Q: The target is a thioesterase from Neisseriaceae, and the site poses a mixed chemical problem: a helix exposes greasy side chains among polar and positively charged ones. How does a binder cover the first kind without stranding the others? The starting point is an 80-residue minibinder.

Target sequence: MQKLEQTLSATVHQTQIRVRGFHVDVYRHVNNARYLEFLEEARWEYFDTAGLTPLLAEAGCGMAVININISYRHSAVFGDDLLIETAFSRVHSRKVEISQTIFLKDTGQTVVQALVTFVAFDEQNNKAVSFPAAILQRFKTLMLHDCIQKNPA

Starting binder: NPLTPAEAAAYEEAQAIARDALERLDPPPDAQVKIELKLIPDSGDPDYYYFELTLDIVAKNAAGQDERENYTHRIRIKKQ

Predicted starting complex, target first:
Amino acid sequence: MQKLEQTLSATVHQTQIRVRGFHVDVYRHVNNARYLEFLEEARWEYFDTAGLTPLLAEAGCGMAVININISYRHSAVFGDDLLIETAFSRVHSRKVEISQTIFLKDTGQTVVQALVTFVAFDEQNNKAVSFPAAILQRFKTLMLHDCIQKNPA
Amino acid sequence: NPLTPAEAAAYEEAQAIARDALERLDPPPDAQVKIELKLIPDSGDPDYYYFELTLDIVAKNAAGQDERENYTHRIRIKKQ
């Protein structure tokens, strides 16, 4: 508890990505598939920062994305700075949901909203399983922190 | 000492955040839940009130034994 609190931000986790030339398509906008890659990079950064990556490795817990619900709200172009917020939004014994939003840093305009669903995966039997108790507890702690930092009314 | 009107308004906002957090934890319907929400006095921050939230949740497992979850977090509420 204390170590996790010391590493957690006073705000929802944020990742910054600068749009590069190889991110844009023939229409000079970020290709829709690239946003999925940005979201993935942000989730890994969050897991690293929150200390989840070594915990998952120690537990031998595989994770798989089983669903992404994504809405494209505004285009991003070469040279834009993107700010990605990543937060646990729901935690169940067999699945977790992570909410992610991409903004233009300079204007605050929403570019992407996404909801990503993960399951614990047993590679040997090729099926979803329940998260180990220690992992599930850590997810609940992070979700509570993320919920509090968003300041809902 | 009683809360000032501004502090009381901030406490209500912090209570709403605490209730949303509890809902997201989704405790069993028979769980015993204790919520403590306390203003942290004299934070020195001109822009925010700070509250300490403590959630203590006790529920029966399948074997009928008590299982406990405890959470302590700080909630900040922007001053108007």
């Amino acid at each position: 508890m204390q170590k996790l609190e010391q590493t957690l931000s006073a705000t929802v986790h944020q990742t910054q990505i600068r749009v590069r030339g190889f991110h844009v398509d023939v229409y000079r906008h970020v290709n829709n598939a690239r946003y999925l890659e940005f979201l993935e990079e942000a989730r890994w950064e969050y897991f690293d920062t929150a200390g989840l990556t070594p915990l998952l490795a120690e537990a031998g817990c595989g994770m798989a994305v089983i669903n992404i619900n994504i809405s494209y709200r505004h285009s991003a172009v070469f040279g834009d700075d993107l700010l990605i917020e990543t937060a646990f939004s729901r935690v169940h014994s067999r699945k977790v949901e992570i909410s992610q939003t991409i903004f233009l840093k300079d204007t605050g305009q929403t570019v992407v909203q996404a909801l990503v669903t993960f399951v614990a995966f047993d590679e040997q039997n090729n099926k979803a399983v329940s998260f180990p108790a220690a992992i599930l507890q850590r997810f609940k702690t992070l979700m509570l922190h993320d919920c509090i930092q968003k300041n809902p009314a | 000492n009683p809360l000032t009107p501004a502090e009381a308004a901030a406490y209500e906002e912090a209570q709403a955040i605490a209730r949303d957090a509890l809902e997201r934890l989704d405790p069993p319907p028979d769980a015993q839940v204790k919520i403590e929400l306390k203003l942290i006095p004299d934070s020195g921050d001109p822009d925010y009130y700070y509250f300490e939230l403590t959630l203590d949740i006790v529920a029966k497992n399948a074997a009928g034994q008590d299982e406990r979850e405890n959470y302590t977090h700080r909630i900040r509420i922007k001053k108007q």

A: Every structure and binding outcome here is computed, not measured. At the start, the binder's first helix lays Ile17, Asp20, Arg24 and Leu25 along the target from Lys140 to Asn151. Its strands add Leu55, Tyr71, His73 and Ile75 around target Leu144 and Ile148, while its Glu69 pairs with target Lys140. Mutations are always in the binder, and each design is compared with the best so far, the reference.

Q: Ala21, in the first helix, grazes target Leu144 and Cys147, and Arg74, in the third strand, grazes Ile148 and Gln149. Does Ala21 to Tyr with Arg74 to Val cost us any binding?

A: Yes, predicted binding is lost, and the reference stays. No reliable bound arrangement emerges. Tyrosine may be too bulky for the space around the alanine, but the two mutations cannot be separated.

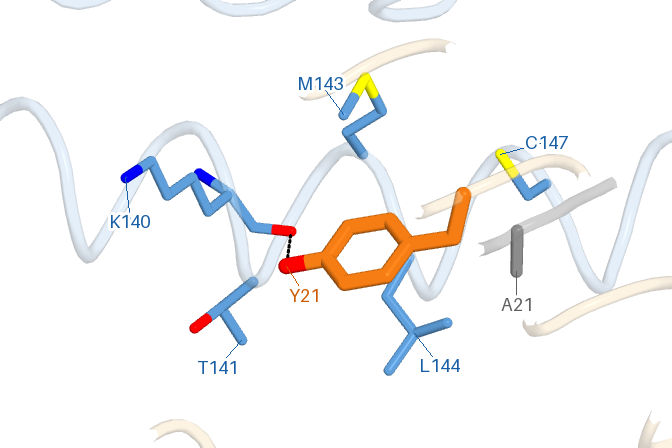
Ala21 to Tyr, with the old side chain gray, the new one orange, and target residues including Leu144 and Cys147 blue. Only one of the repeated predictions is pictured each time, with dashes for its possible hydrogen bonds; the text counts only contacts that most of the models share.

Q: Helix residue Asp20 rests on target Cys147. Is Asp20 to Asn, with the peripheral Arg74 to Lys, a help, a hindrance or neither?

A: Neither, really, in the predictions, so both are dropped. Asn20 only brushes target Asn151, Lys74 keeps arginine's light contacts, and binder His73 picks up target Thr141. The charge at position 20 seems dispensable.

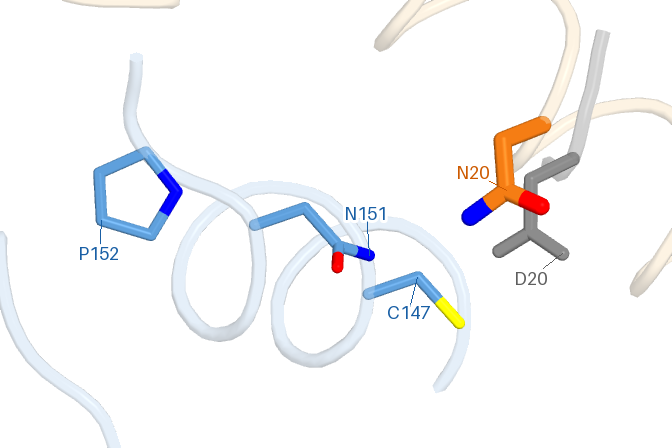
Asp20 to Asn beside target Cys147, Asn151 and Pro152.

Q: Glu13 in the helix and Asp26 in a loop have no lasting target contact. Do Glu13 to Arg and Asp26 to Glu push affinity up or down?

A: Up, by prediction, and this design becomes the reference. Glu26 forms a salt bridge with target Arg90, and Arg13 just reaches target Ala153. Glutamate's extra methylene plausibly brings its charge within range, though neither mutation is tested alone.

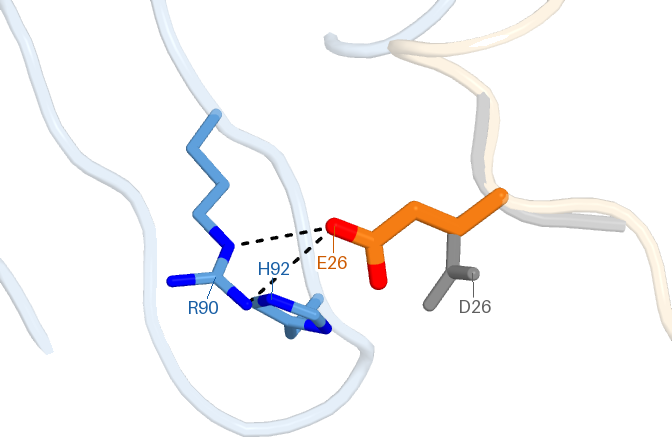
Asp26 to Glu with target Arg90 and His92.

Q: Ile77, in the third strand, makes no regular contact with the target. Is there a cost to Ile77 to Leu?

A: No cost; modelled binding holds, and the reference is unchanged. Leu77 skims target Ala153, probably too lightly to matter.

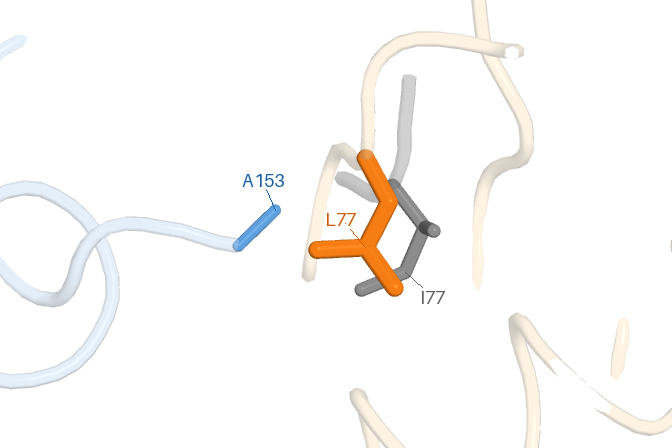
Ile77 to Leu near target Ala153.

Q: What is your verdict on Tyr49 to Asp, at a second-strand position off the interface?

A: Neither help nor hindrance is predicted, so Tyr49 stays. Aspartate also misses the target, which may be why so different a side chain is tolerated.

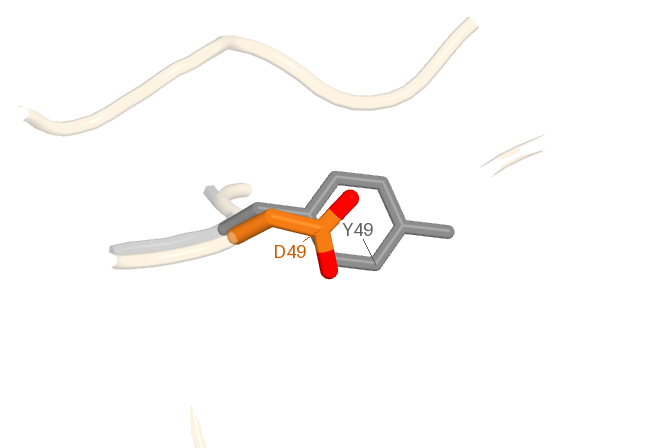
Tyr49 to Asp, with no target residue close enough to show.

Q: In the third strand, Tyr71 lies against target Gln137, Lys140, Thr141 and Leu144, and His73 against Thr141, Leu144, His145 and Ile148. Which way do Tyr71 to Pro and His73 to Met move affinity?

A: Down, as computed, so the reference stands. Pro71 keeps only target Thr141, while Met73 covers Leu144, His145 and Ile148. Despite some new packing elsewhere, binder Glu69 loses its salt bridge to target Lys140, and binder Arg24 its hydrogen bond to the backbone of target Ser89. Proline lacks the backbone NH that strands pair through, so it may distort the sheet, but methionine could share the blame.

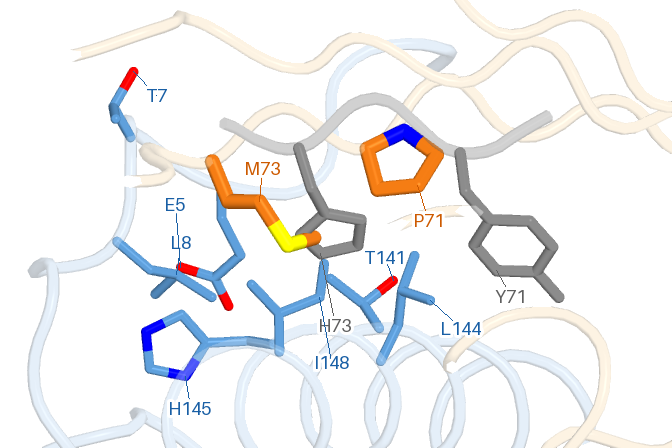
Tyr71 to Pro and His73 to Met, with target residues including Thr141, Leu144, His145 and Ile148.

Q: In the reference, Arg24 has that hydrogen bond and leans on target Met143 and Cys147, while third-strand Glu69 has its salt bridge. Do Arg24 to Phe and Glu69 to Asp cost anything?

A: Yes, a great deal of predicted binding, and neither is kept. The binder cannot be placed with confidence. Phenylalanine's side chain cannot donate a hydrogen bond and aspartate has less reach, so both polar links may fail together.

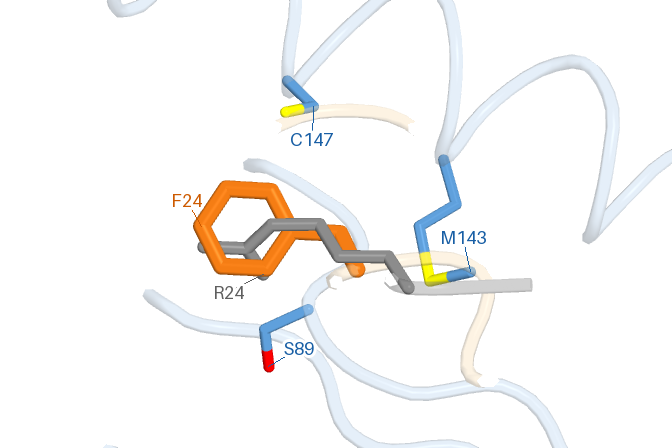
Arg24 to Phe with target Ser89, Met143 and Cys147.

Q: Back to the two rings lying on the target helix around Thr141 and Leu144. Are Tyr71 to Leu and His73 to Asp a help or a hindrance?

A: A help, the predictions say, and both enter the reference. Leu71 touches just target Lys140, while Asp73 hydrogen-bonds to the side chain and backbone of target His145 and rests against Ile148. Binder Leu53 gains target Leu144, although binder Leu25 loses it and Arg24 lets go of target Ser89 and Met143. The new polar pairing may outweigh those losses, and leucine suits a strand better than proline, but the credit belongs to the pair.

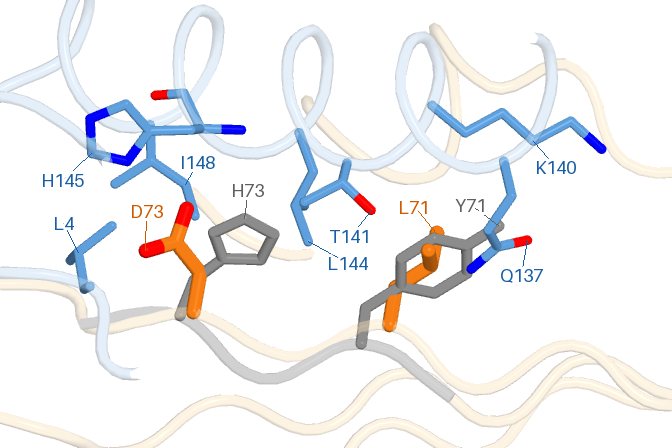
Tyr71 to Leu and His73 to Asp, with target residues including Lys140, Leu144, His145 and Ile148.

Q: Further along that strand, Ile75 sits on target Ile148. Does Ile75 to Met send affinity up or down?

A: Up, in the model, and Met75 is carried forward. It sits on the same Ile148, where a flexible, unbranched chain may fit more comfortably. Binder Arg24 also regains its bond to target Ser89, while leaving Cys147 and approaching the like charge of Arg90, so the cause may not be purely local.

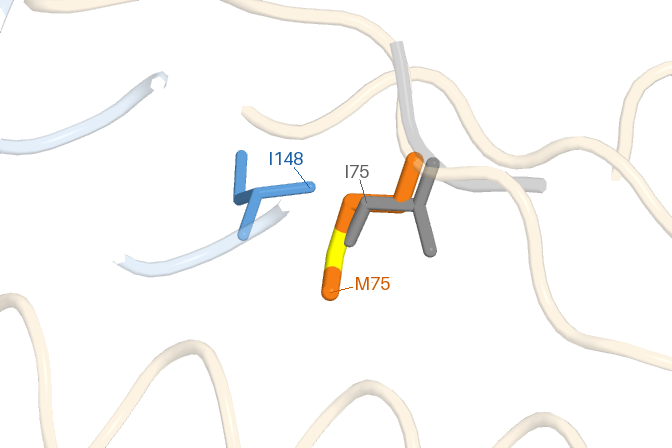
Ile75 to Met against target Ile148.

Q: Neither Glu36, in the first strand, nor Ile40, in a loop, holds on to the target. Do we lose binding with Glu36 to Thr and Ile40 to Leu?

A: No, it is expected to hold, and the reference stays. The replacements make no steady contact either, which probably explains it.

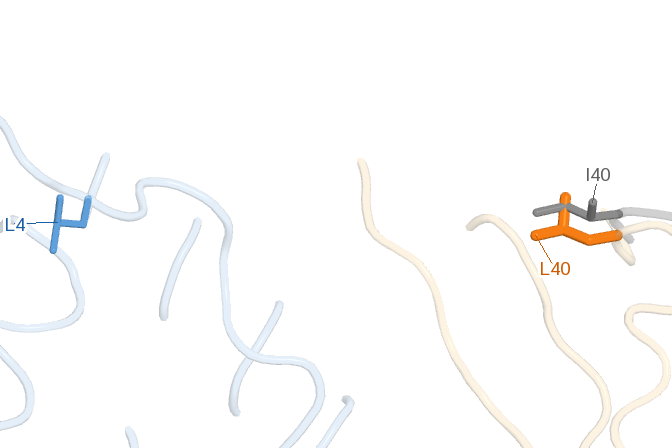
Ile40 to Leu with target Leu4.

Q: Helix residue Ile17 lies against target Ile148 and Asn151. How do you judge Ile17 to Val, again with Ile40 to Leu?

A: No real difference is predicted, so neither is adopted here. Val17 keeps both partners, suggesting that isoleucine's extra carbon is unnecessary. A backbone hydrogen bond appears between binder Lys78 and target Ala153, without evident benefit.

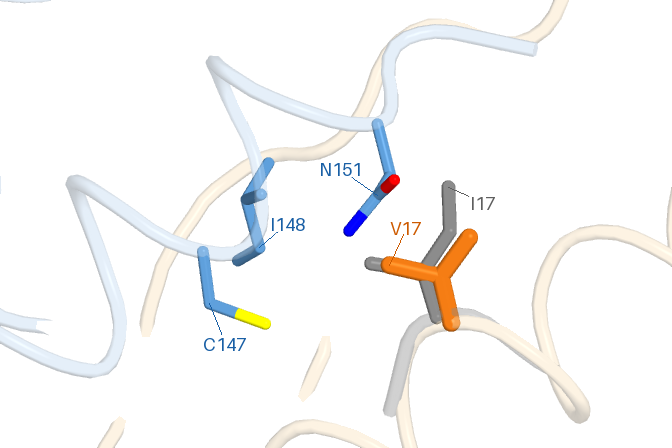
Ile17 to Val with target Cys147, Ile148 and Asn151.

Q: Suppose Ile17 to Val comes with Ala18 to Gly, at a neighbouring position with no settled target contact. Up or down?

A: Up, as modelled, and both join the reference. Val17 now rests only on target Ile148, and Gly18 has no partner. Binder Leu53 reaches target Ile148, and the backbone of binder Glu23 hydrogen-bonds to target Arg90. Since valine brings no gain in the previous design, glycine may be letting the helix settle differently. That is uncertain, as glycine usually destabilizes helices and its own contacts explain nothing.

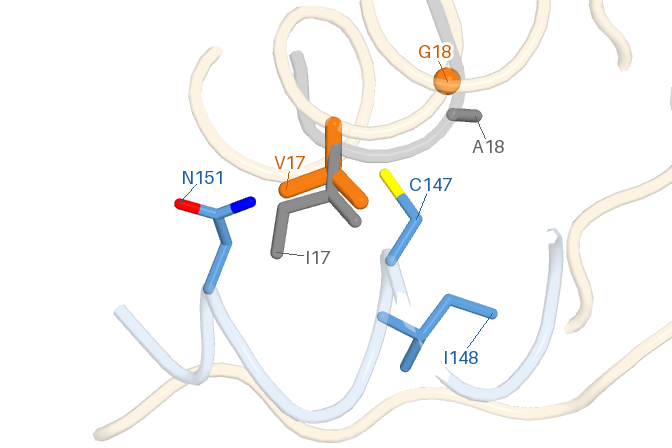
Ile17 to Val and Ala18 to Gly with target Cys147, Ile148 and Asn151.

Q: Leu37, in the first strand, is outside the interface. Does trimming it, Leu37 to Ala, cost anything?

A: No cost; computed binding holds, and the reference keeps leucine. Alanine does not engage the target either, so size here seems to matter little to the interface.

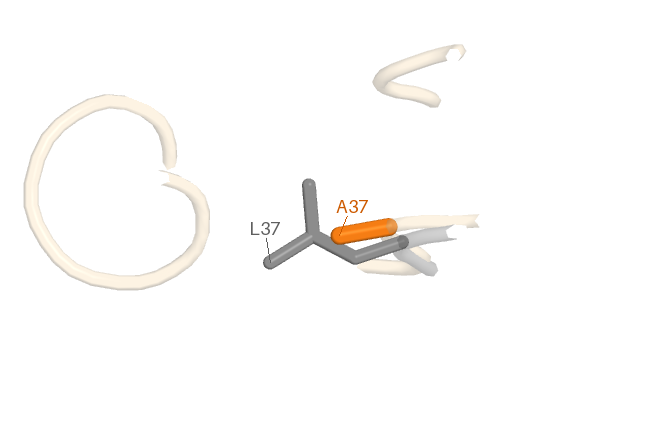
Leu37 to Ala, with no target residue near enough to draw.

Q: Loop residue Asp42 and third-strand Arg68 also lack stable target contacts. Would Asp42 to Gly with Arg68 to Pro help or hinder?

A: Neither, by prediction, and they are left out. Both positions remain unengaged, though binder Leu55 loses its contact with target Leu144. Proline may be easier to accommodate here than at position 71, which faces the target.

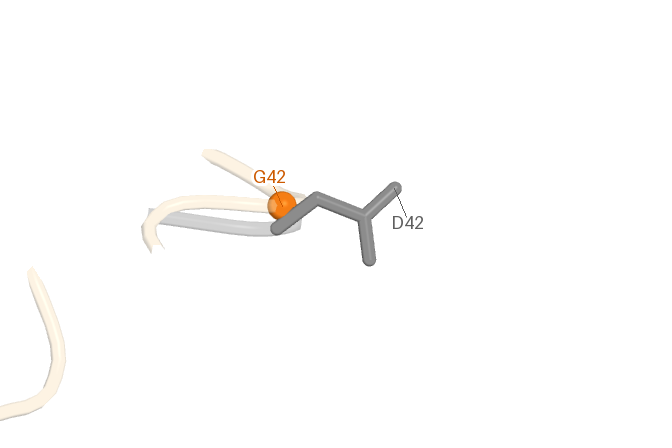
Asp42 to Gly, with no target residue within drawing range.

Q: Val17 touches target Ile148, while Asp73 touches Leu144 and Ile148 and hydrogen-bonds to His145. Where do Val17 to Ala and Asp73 to Tyr take affinity?

A: Far down in the predictions, leaving the reference as it is. There is no trustworthy complex to inspect. Alanine may be too short to cover target Ile148, and tyrosine may crowd the target helix; either or both could be responsible.

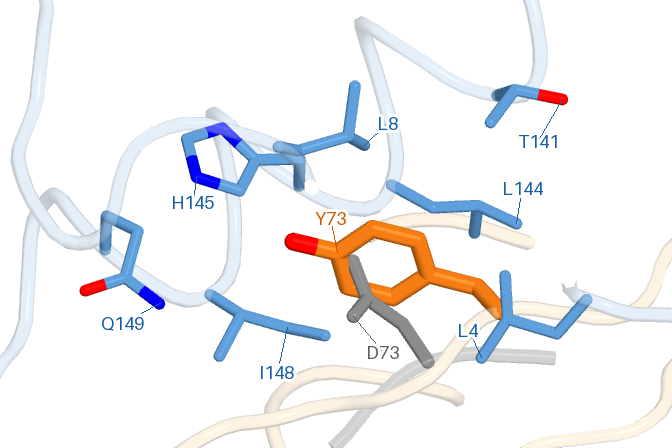
Asp73 to Tyr, with target residues including Thr141, Leu144, His145 and Ile148.

Q: Glu69 pairs with target Lys140, as Asp73 does with target His145. Is there a price for Glu69 to Gln and Asp73 to His?

A: Yes, modelled binding weakens, so both acids stay. Gln69 still hydrogen-bonds to target Lys140, but the salt bridge is gone. His73 hydrogen-bonds to target His145 and contacts Leu144 and Ile148, and binder Glu23 gains a salt bridge to target Arg90. With so much contact preserved, the missing negative charge at one or both positions is a likely cause.

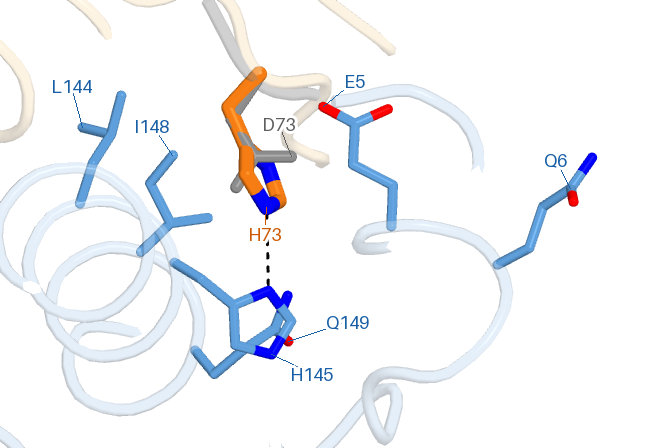
Asp73 to His, with target residues including Leu144, His145 and Ile148.

Q: In the second strand, Leu53 meets target Ile148 and Leu55 meets target Leu144. What is your verdict on Leu53 to Val with Leu55 to Gln?

A: A severe hindrance to predicted binding, and the leucines stay. No dependable binding mode is found. Valine shortens one hydrophobic contact and glutamine puts an amide at the other, which could spoil the interface or the binder's own core.

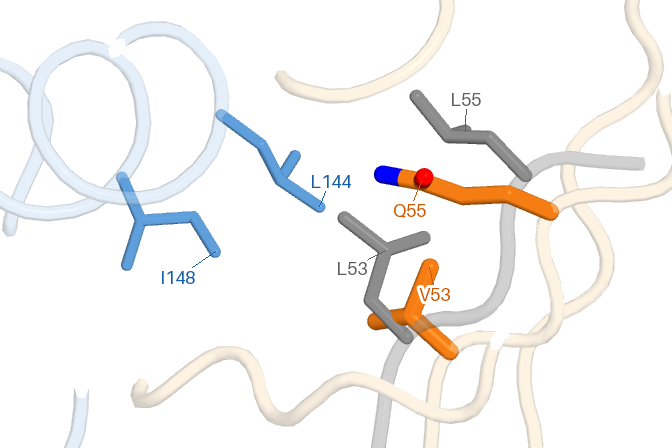
Leu53 to Val and Leu55 to Gln, laid onto the earlier design's pose, with target Leu144 and Ile148.

Q: In the third strand, Arg74 only brushes target Ile148, and Lys78 brushes Pro152 and Ala153. Do Arg74 to Ser and Lys78 to Arg push affinity up or down?

A: Neither direction, it seems from the predictions, so the reference stands. Ser74 still grazes target Ile148 and Arg78 grazes Ala153, contacts probably too slight to count.

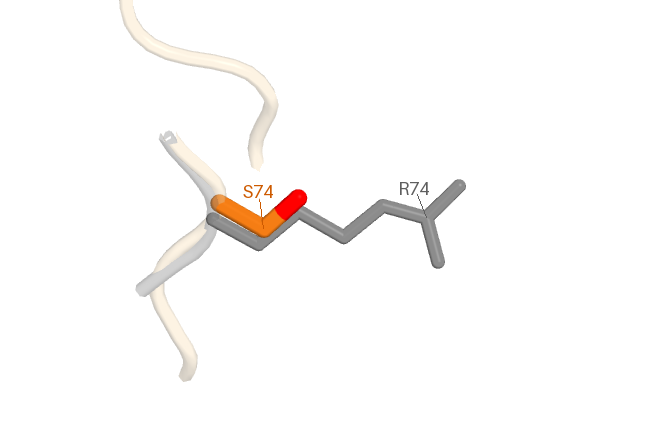
Arg74 to Ser, with no target residue close enough to appear.

Q: Which design is best overall?

A: The one carrying Glu13 to Arg, Ile17 to Val, Ala18 to Gly, Asp26 to Glu, Tyr71 to Leu, His73 to Asp and Ile75 to Met. It is predicted to bind far better than the start, with a confidently modelled interface.

Its sequence: NPLTPAEAAAYERAQAVGRDALERLEPPPDAQVKIELKLIPDSGDPDYYYFELTLDIVAKNAAGQDERENLTDRMRIKKQ

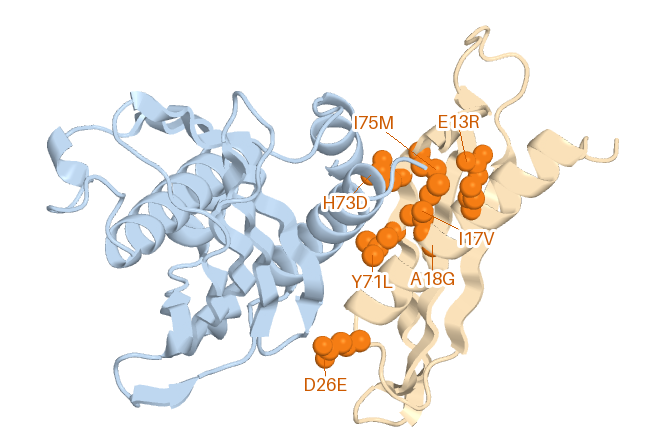
The whole final complex, with the target pale blue, the binder pale orange, and side chains that differ from the start as orange spheres.

Q: So what does this target want from a binder?

A: The predictions favor hydrophobic cover for the target helix. Binder Val17, Leu53 and Met75 surround target Ile148, Leu55 meets target Leu144, Ala21 fits against target Cys147, and Leu25 and Leu71 lie along target Lys140. Of these, only Met75 shows its benefit as a lone mutation.

Around that patch, they favor acids that reach polar partners: Glu26 for target Arg90, Glu69 for target Lys140, and Asp73 for target His145. Binder Arg24 and Arg13 add hydrogen bonds to the target backbone at Ser89 and Ala153.

They disfavor designs with large aromatics at binder positions 21, 24 or 73, proline at 71, neutral replacements for the acids at 69 and 73, or shorter or polar residues at 53 and 55. Those warnings all come from paired mutations, so no single residue is proven to be at fault.